The target was thiamine biosynthesis protein ThiS from Desulfovibrionales.

Target sequence: MRIEVQCFATLASHTPQGGSMDVVEGTTIEKLIEMLNIDKNEVRLVFVNGKNQADWSFRIHPGDRIGIFPPVGGG

Starting nanobody, numbered sequentially along its chain: EVQLVESGGGTVQPGGSLRLSCEVSGTSFDVLLEGWDRQAPGKQRELVATILDDGVTEYADSVKGRFAISRDKDKNTVYLEMNNLKPEDTAVYYCDVYKDDLEEGRIRESWGQGTQVTVSS

Predicted structure:
Amino acid sequence: MRIEVQCFATLASHTPQGGSMDVVEGTTIEKLIEMLNIDKNEVRLVFVNGKNQADWSFRIHPGDRIGIFPPVGGG
Amino acid sequence: EVQLVESGGGTVQPGGSLRLSCEVSGTSFDVLLEGWDRQAPGKQRELVATILDDGVTEYADSVKGRFAISRDKDKNTVYLEMNNLKPEDTAVYYCDVYKDDLEEGRIRESWGQGTQVTVSS
Repeated sequence: MRIEVQCFATLASHTPQGGSMDVVEGTTIEKLIEMLNIDKNEVRLVFVNGKNQADWSFRIHPGDRIGIFPPVGGG
Repeated sequence: EVQLVESGGGTVQPGGSLRLSCEVSGTSFDVLLEGWDRQAPGKQRELVATILDDGVTEYADSVKGRFAISRDKDKNTVYLEMNNLKPEDTAVYYCDVYKDDLEEGRIRESWGQGTQVTVSS
């Protein structure tokens, strides 16, 4: 399934080329972070379709728009 | 089009205080995250304080206990109160706004021209 992914600030280089990527059905936010080669300790906020999703076991759906933000300086 | 105007910068002595303001104007003001970045000469821009729409805040370790971010939704204004300022706080401070752009299907970051804060002995 196809999703949109943006990573910000110090994580910006982890954004997939073209701002989108394919994932398998049932992929969670936690799994996505791993797939992007991001250490979970470097992620503070994850937005799904404009809403902060604090539960990273949330299963991503086709066409979801994901924004990933690091901790504010030093964590 | 969203416009951001930072103000309140200046030159202060170490231990001094400043309050930065960021007025947000333009079209729809529906934001995911508001914050303040800073960029010191020769350094990368770093996020120092953020505030979510629900009021939850986060601060960089280097400013915790000294800086306070707040928002007045009636005035469409975000504030950064800076206390006990140190020379390492010298930077251009930018108001940051992240808005969900439904027409383009992505998050847009906007920031203004910045306001200079100089802390010198």

All structures and outcomes here were predicted by computation, and none was measured experimentally.

The first mutant changed the nanobody from E to S at position 58 in CDR2 and I to V at position 107 in CDR3. It scored far below the starting design, which remained the parent. E58 had formed a salt bridge with target R44, and I107 had rested against target F8. The mutant could not be placed reliably, so the fate of those contacts was unknown.

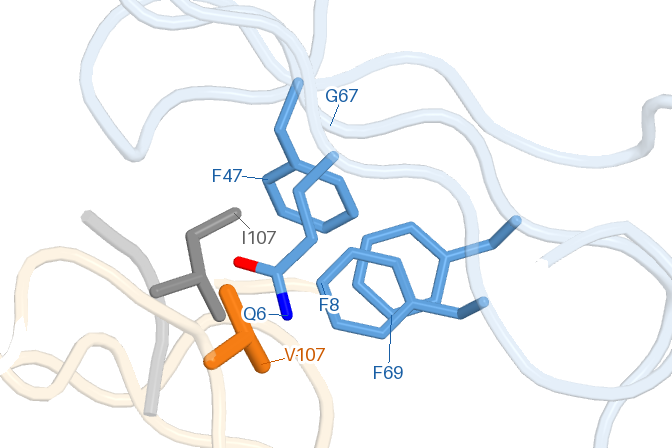
I to V at position 107 near target Q6 and F8, with the old side chain gray, the new one orange and target residues blue. Only one of the repeated predictions is pictured each time, with dashes for its possible hydrogen bonds; the description keeps to bonds found in a majority of the models.

With E to D at position 58 and G to R at position 105 in CDR3, predicted affinity was higher, and this mutant became the parent. The shorter D58 kept the salt bridge to target R44 and added a hydrogen bond to the backbone of target V72. Where glycine had hardly reached the target, R105 hydrogen-bonded to the G63 backbone and lay against R65. Together these gains apparently outweighed the two arginines' like charges and a lost backbone hydrogen bond between nanobody L47 and target G73.

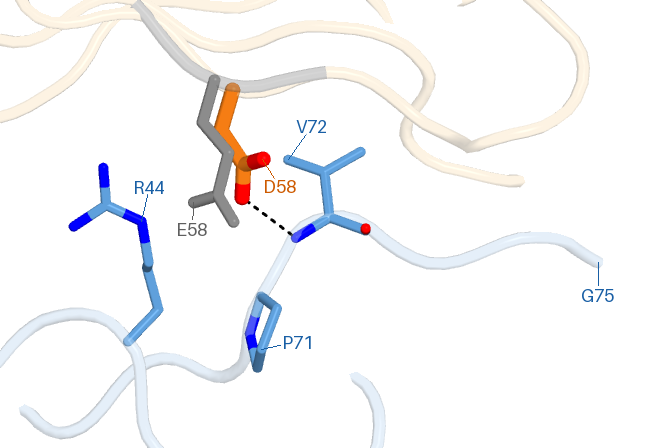
E to D at position 58, beside target R44 and V72.

L to D at position 102 and R to S at position 106, both in CDR3, scored below the parent. D102 turned a marginal contact with target R65 into a salt bridge, while position 106 stayed peripheral. The contacts did not explain the decline.

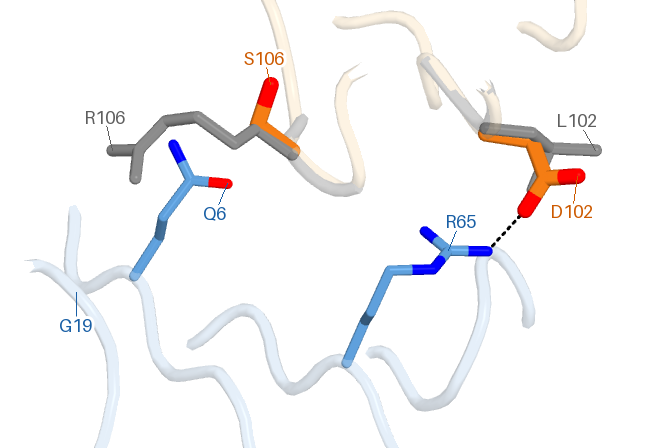
L to D at position 102 and R to S at position 106, with target Q6 and R65.

Combining D to F at position 58 with Y to W at position 98 in CDR3 was predicted to destabilize the complex greatly. No dependable structure emerged. Phenylalanine could not supply a salt bridge to target R44, and tryptophan may have been too bulky where Y98 had met target F8 and F69.

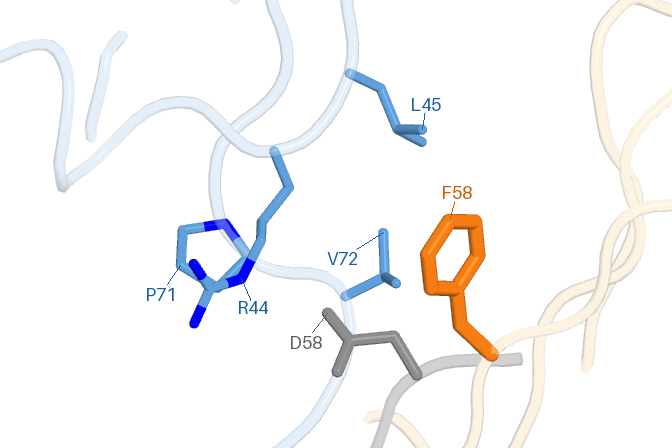
D to F at position 58, near target R44 and V72.

L to I at position 33 in CDR1 and V to S at position 56 in CDR2 scored about level with the parent, which was retained. I33 kept leucine's contacts with target L45 and F69 and also reached F47, while S56 gave up a faint contact with target R44. The hydrophobic patch seemed to accept either isomer.

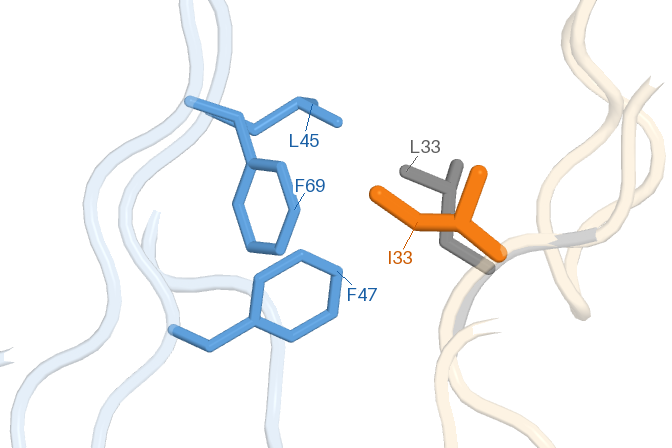
L to I at position 33, with target L45, F47 and F69.

The next mutant carried D to E at position 58 and I to L at position 107, and its predicted affinity was much lower. E58 preserved the salt bridge and hydrogen bond of D58. L107 still touched target F8 but lost the backbone hydrogen bond to target Q6, and nanobody R105 no longer leaned on target R65. This suggested a problem in CDR3, though neither substitution was isolated.

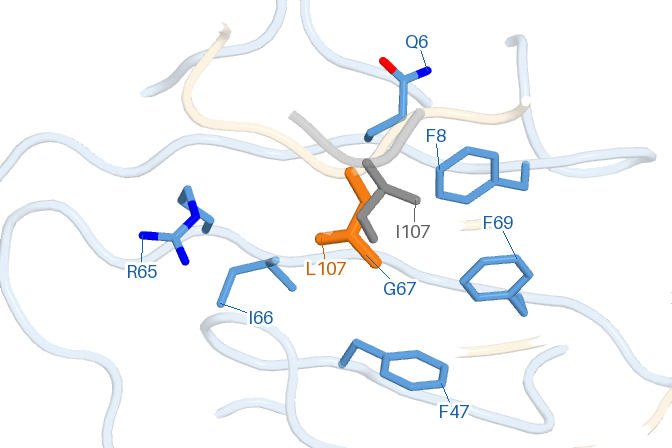
I to L at position 107, among target Q6, F8, F47 and G67.

D to E at position 100 in CDR3, paired with R to L at position 106, was inferior by the score. The longer acid kept the salt bridge with target R65 but lost aspartate's contact with target G50. L106, like arginine, only grazed target Q6. Nanobody R105 gained a salt bridge with target E4, which apparently did not compensate.

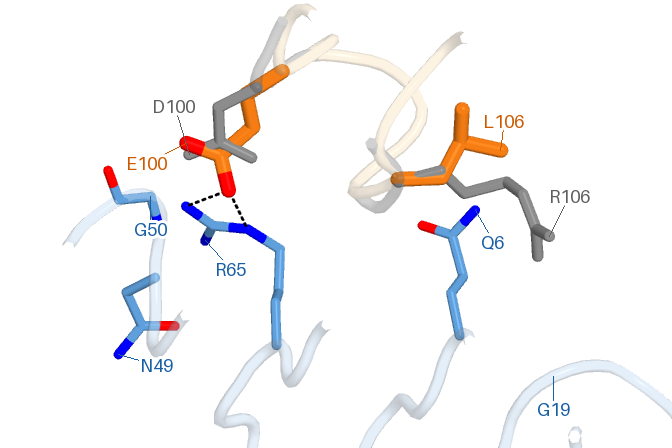
D to E at position 100 and R to L at position 106, with target Q6, G50 and R65.

Y to R at position 98 and R to S at position 105 scored far below the parent. The model found no convincing arrangement. Putting a charge against target F8 and F69 was plausibly costly, and serine was probably too short to reach the target's G63 backbone as arginine had.

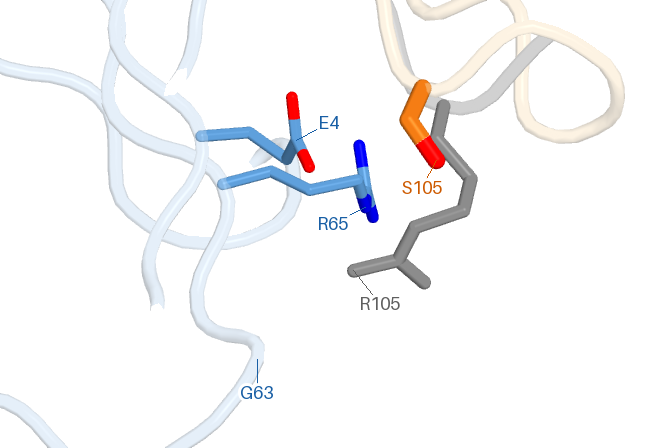
R to S at position 105, near target E4, G63 and R65.

After L to V at position 32 in CDR1 and D to Q at position 58, predicted affinity was lower. V32 retained leucine's contacts with target F47 and G50. The neutral Q58 still hydrogen-bonded to target V72 but lacked the salt bridge to target R44, a likely contributor to the loss.

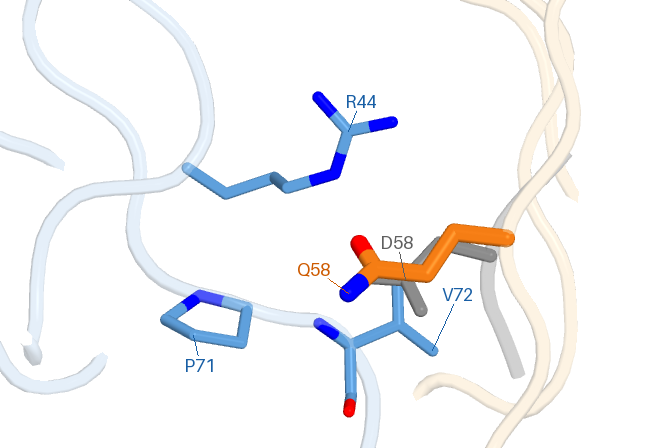
D to Q at position 58, with target R44, P71 and V72.

A mutant with Y to L at position 59 in CDR2 and I to F at position 107 scored below the parent. Position 59 stayed at the fringe, near target V72. F107 spread over more of the target, including F47 and G67, but lost the backbone hydrogen bond to Q6, and nanobody R105 let go of target G63 and R65. The ring may have gained its contacts by displacing the loop.

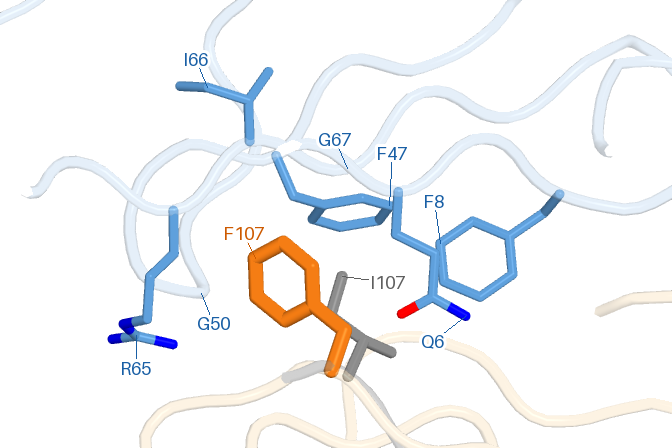
I to F at position 107, among target Q6, F8, F47 and R65.

D to T at position 100 together with L to I at position 102 was predicted to destabilize the complex severely. Neither new residue held a steady target contact, and nanobody R105 lost its hydrogen bond to target G63. Since L102 had been marginal, losing the salt bridge from D100 to target R65 seemed the likelier cause.

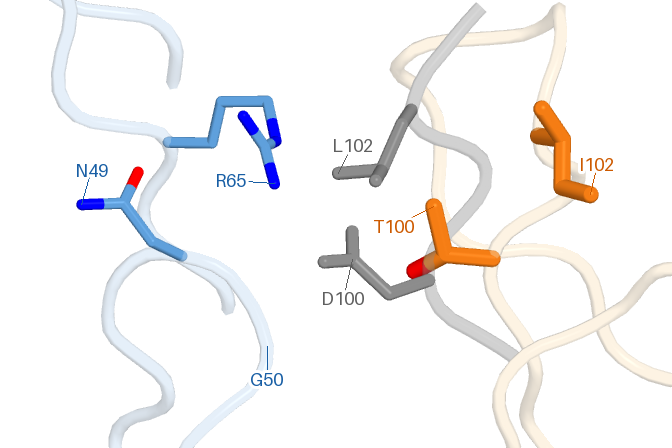
D to T at position 100 and L to I at position 102, near target G50 and R65.

L to V at position 33 and R to P at position 105 proved far inferior by the score, with no trustworthy placement. Valine offered less surface to target L45 and F69, while proline removed the side chain that had reached target G63 and may have distorted CDR3.

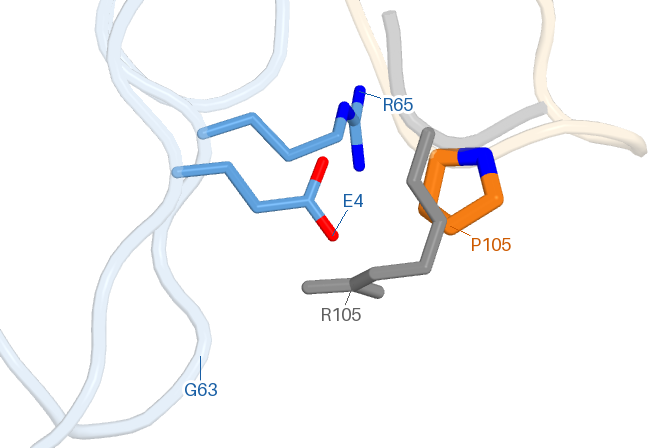
R to P at position 105, beside target G63 and R65.

For T to R at position 57 in CDR2 and I to G at position 107, predicted affinity was much lower. The structure was too uncertain to read. T57 had only brushed target R44, but an arginine there might have repelled it, and glycine left no side chain to cover target F8.

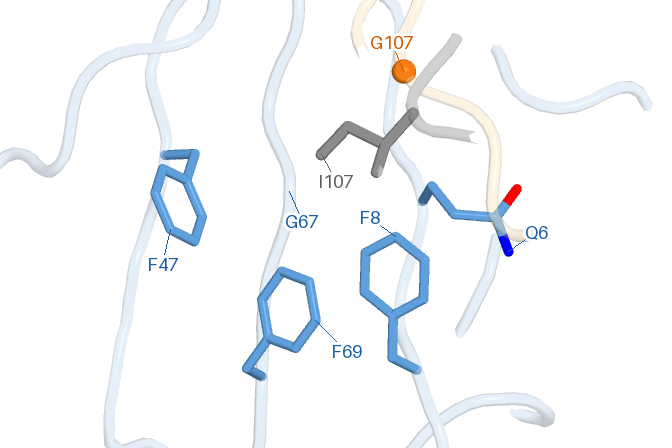
I to G at position 107, near target Q6 and F8.

Y to I at position 59 with I to N at position 107 scored below the parent. Position 59 again only skimmed target V72. N107 stayed against target F8 but exchanged the hydrogen bond to target Q6 for one to the G67 backbone, and nanobody R105 lost its hold on target G63 and R65. As with phenylalanine, the loop may have shifted.

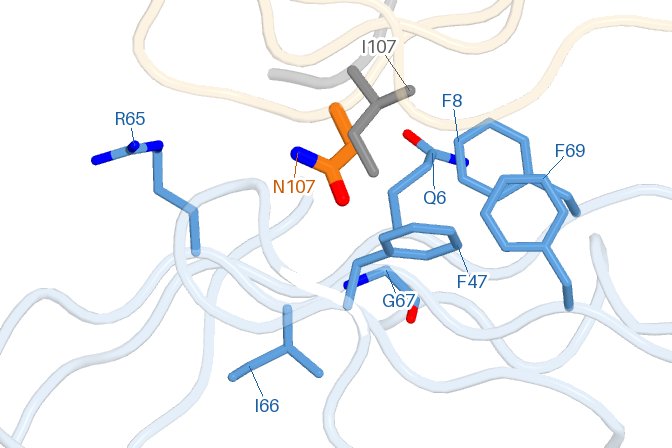
I to N at position 107, with target Q6, F8 and G67.

L to R at position 32 and T to Q at position 57 were predicted to destabilize the complex strongly, and yielded no reliable geometry. L32 had lain against target F47 and G50, a surface probably ill suited to a charge, although an effect from the peripheral position 57 could not be excluded.

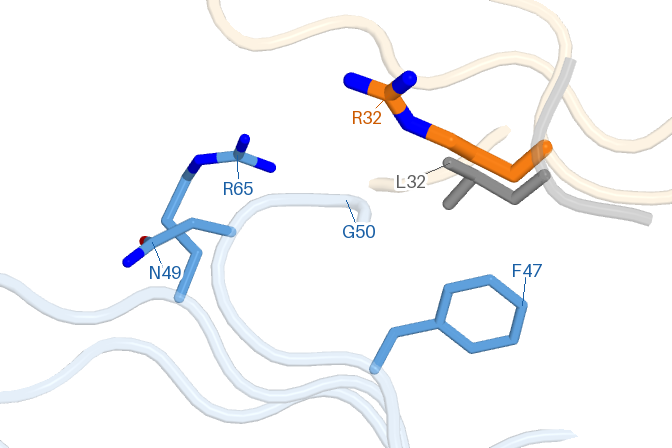
L to R at position 32, beside target F47 and G50.

The mutant bearing L to A at position 52 in CDR2 and Y to F at position 98 scored above the parent and replaced it. A52 still touched target L45 and F47, and F98 met target F8 and F69 without tyrosine's hydroxyl. Nanobody L33 now reached target F47, while nanobody D53 and D54 gained hydrogen bonds to target N52. The smaller alanine may have let CDR2 settle closer, but the two contributions could not be separated.

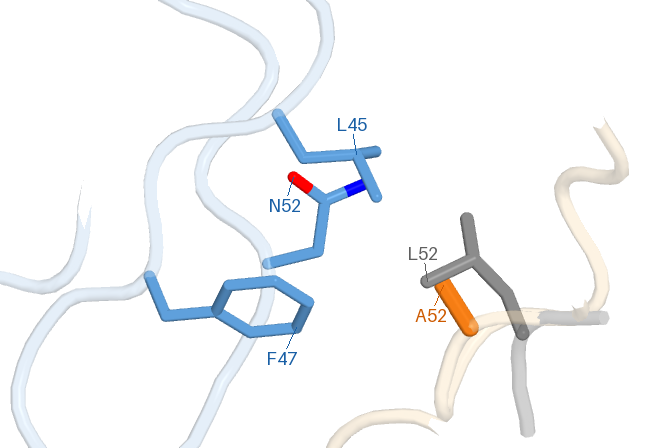
L to A at position 52, with target L45, F47 and N52.

R to Q at position 105 and I to Y at position 107 gave much lower predicted affinity. Q105 stayed against target R65, and Y107 kept the bond to target Q6 while adding hydrogen bonds to the target backbone at N49, G50 and R65. However, nanobody L33 lost target F47, and nanobody A52 lost target L45 and F47. Local gains seemed to come at the expense of hydrophobic packing elsewhere.

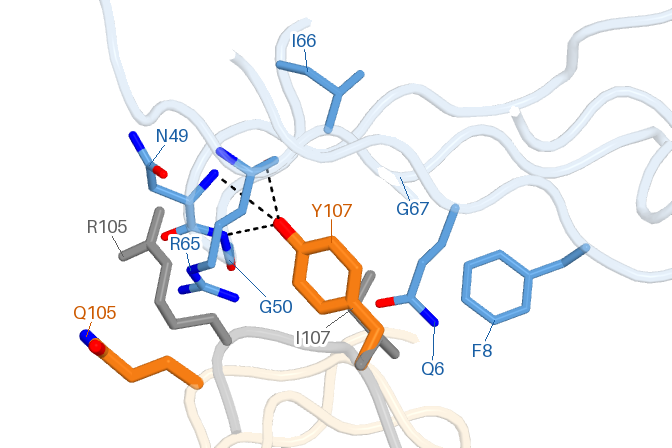
R to Q at position 105 and I to Y at position 107, among target Q6, F8, G50 and R65.

L to I at position 33, this time with D to N at position 53 in CDR2, was superior by the score and became the parent. I33 kept the contacts with target L45, F47 and F69. N53 hydrogen-bonded to the target backbone at G50, where D53 had used N52. Nanobody A52 lost target F47, and nanobody R105 lost its bond to target G63. Because I33 had appeared in a neutral mutant, N53 was the likelier source of the gain, though this was unproven.

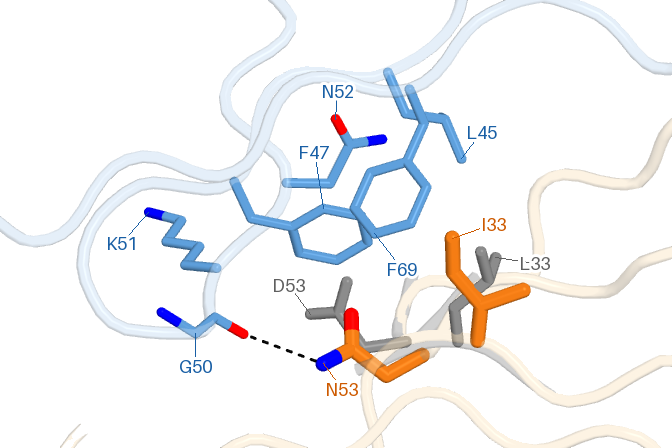
L to I at position 33 and D to N at position 53, with target F47, G50, N52 and F69.

D to W at position 58 and R to A at position 106 scored far below the parent. W58 kept the hydrogen bond to target V72, but target R44 lost both its salt bridge and a hydrogen bond from the backbone of nanobody T57. Position 106 remained marginal, so disruption around R44 was the more plausible cause.

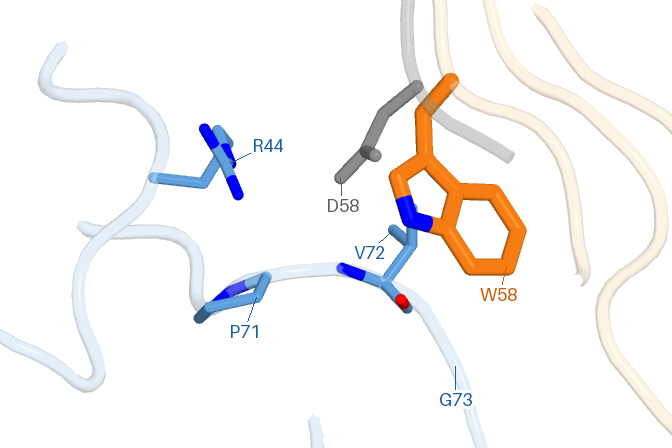
D to W at position 58, near target R44, V72 and G73.

The best design combined L to I at position 33, L to A at position 52, D to N at position 53, E to D at position 58, Y to F at position 98 and G to R at position 105. It scored far above the start, and its interface was predicted with moderate confidence.

Final sequence: EVQLVESGGGTVQPGGSLRLSCEVSGTSFDVLIEGWDRQAPGKQRELVATIANDGVTDYADSVKGRFAISRDKDKNTVYLEMNNLKPEDTAVYYCDVFKDDLEERRIRESWGQGTQVTVSS

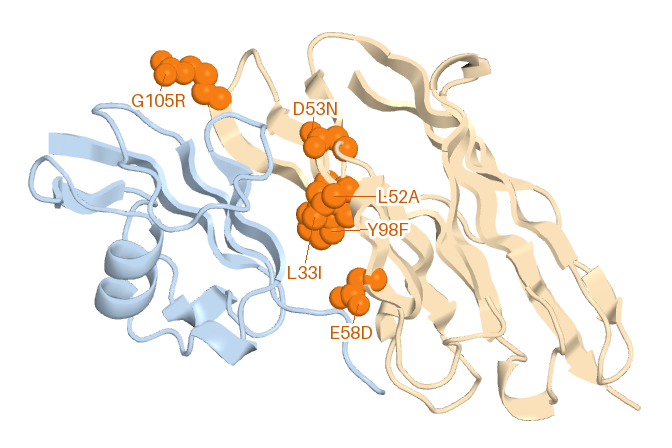
The whole final complex, with the target pale blue, the nanobody pale orange and side chains that differ from the start as orange spheres.

The predictions favored a binder that covered target F8, L45, F47 and F69 with hydrophobic side chains: leucine at 32, isoleucine or leucine at 33, phenylalanine at 98 and isoleucine at 107, whose backbone also bonded to target Q6. Nanobody framework residues L47 and T50 covered target V72. Short acids at 58 and 100 were preferred opposite target R44 and R65. A small residue at 52 accompanied hydrogen bonds from nanobody N53 and D54 to target G50 and N52, and arginine at 105 lay along target R65.

The predictions disfavored mutants that removed either acid, put arginine at 32 or 98, or replaced R105 or I107, although paired substitutions left each preference an inference. Extra contacts, even salt bridges, did not reliably raise predicted affinity, especially when established ones were lost.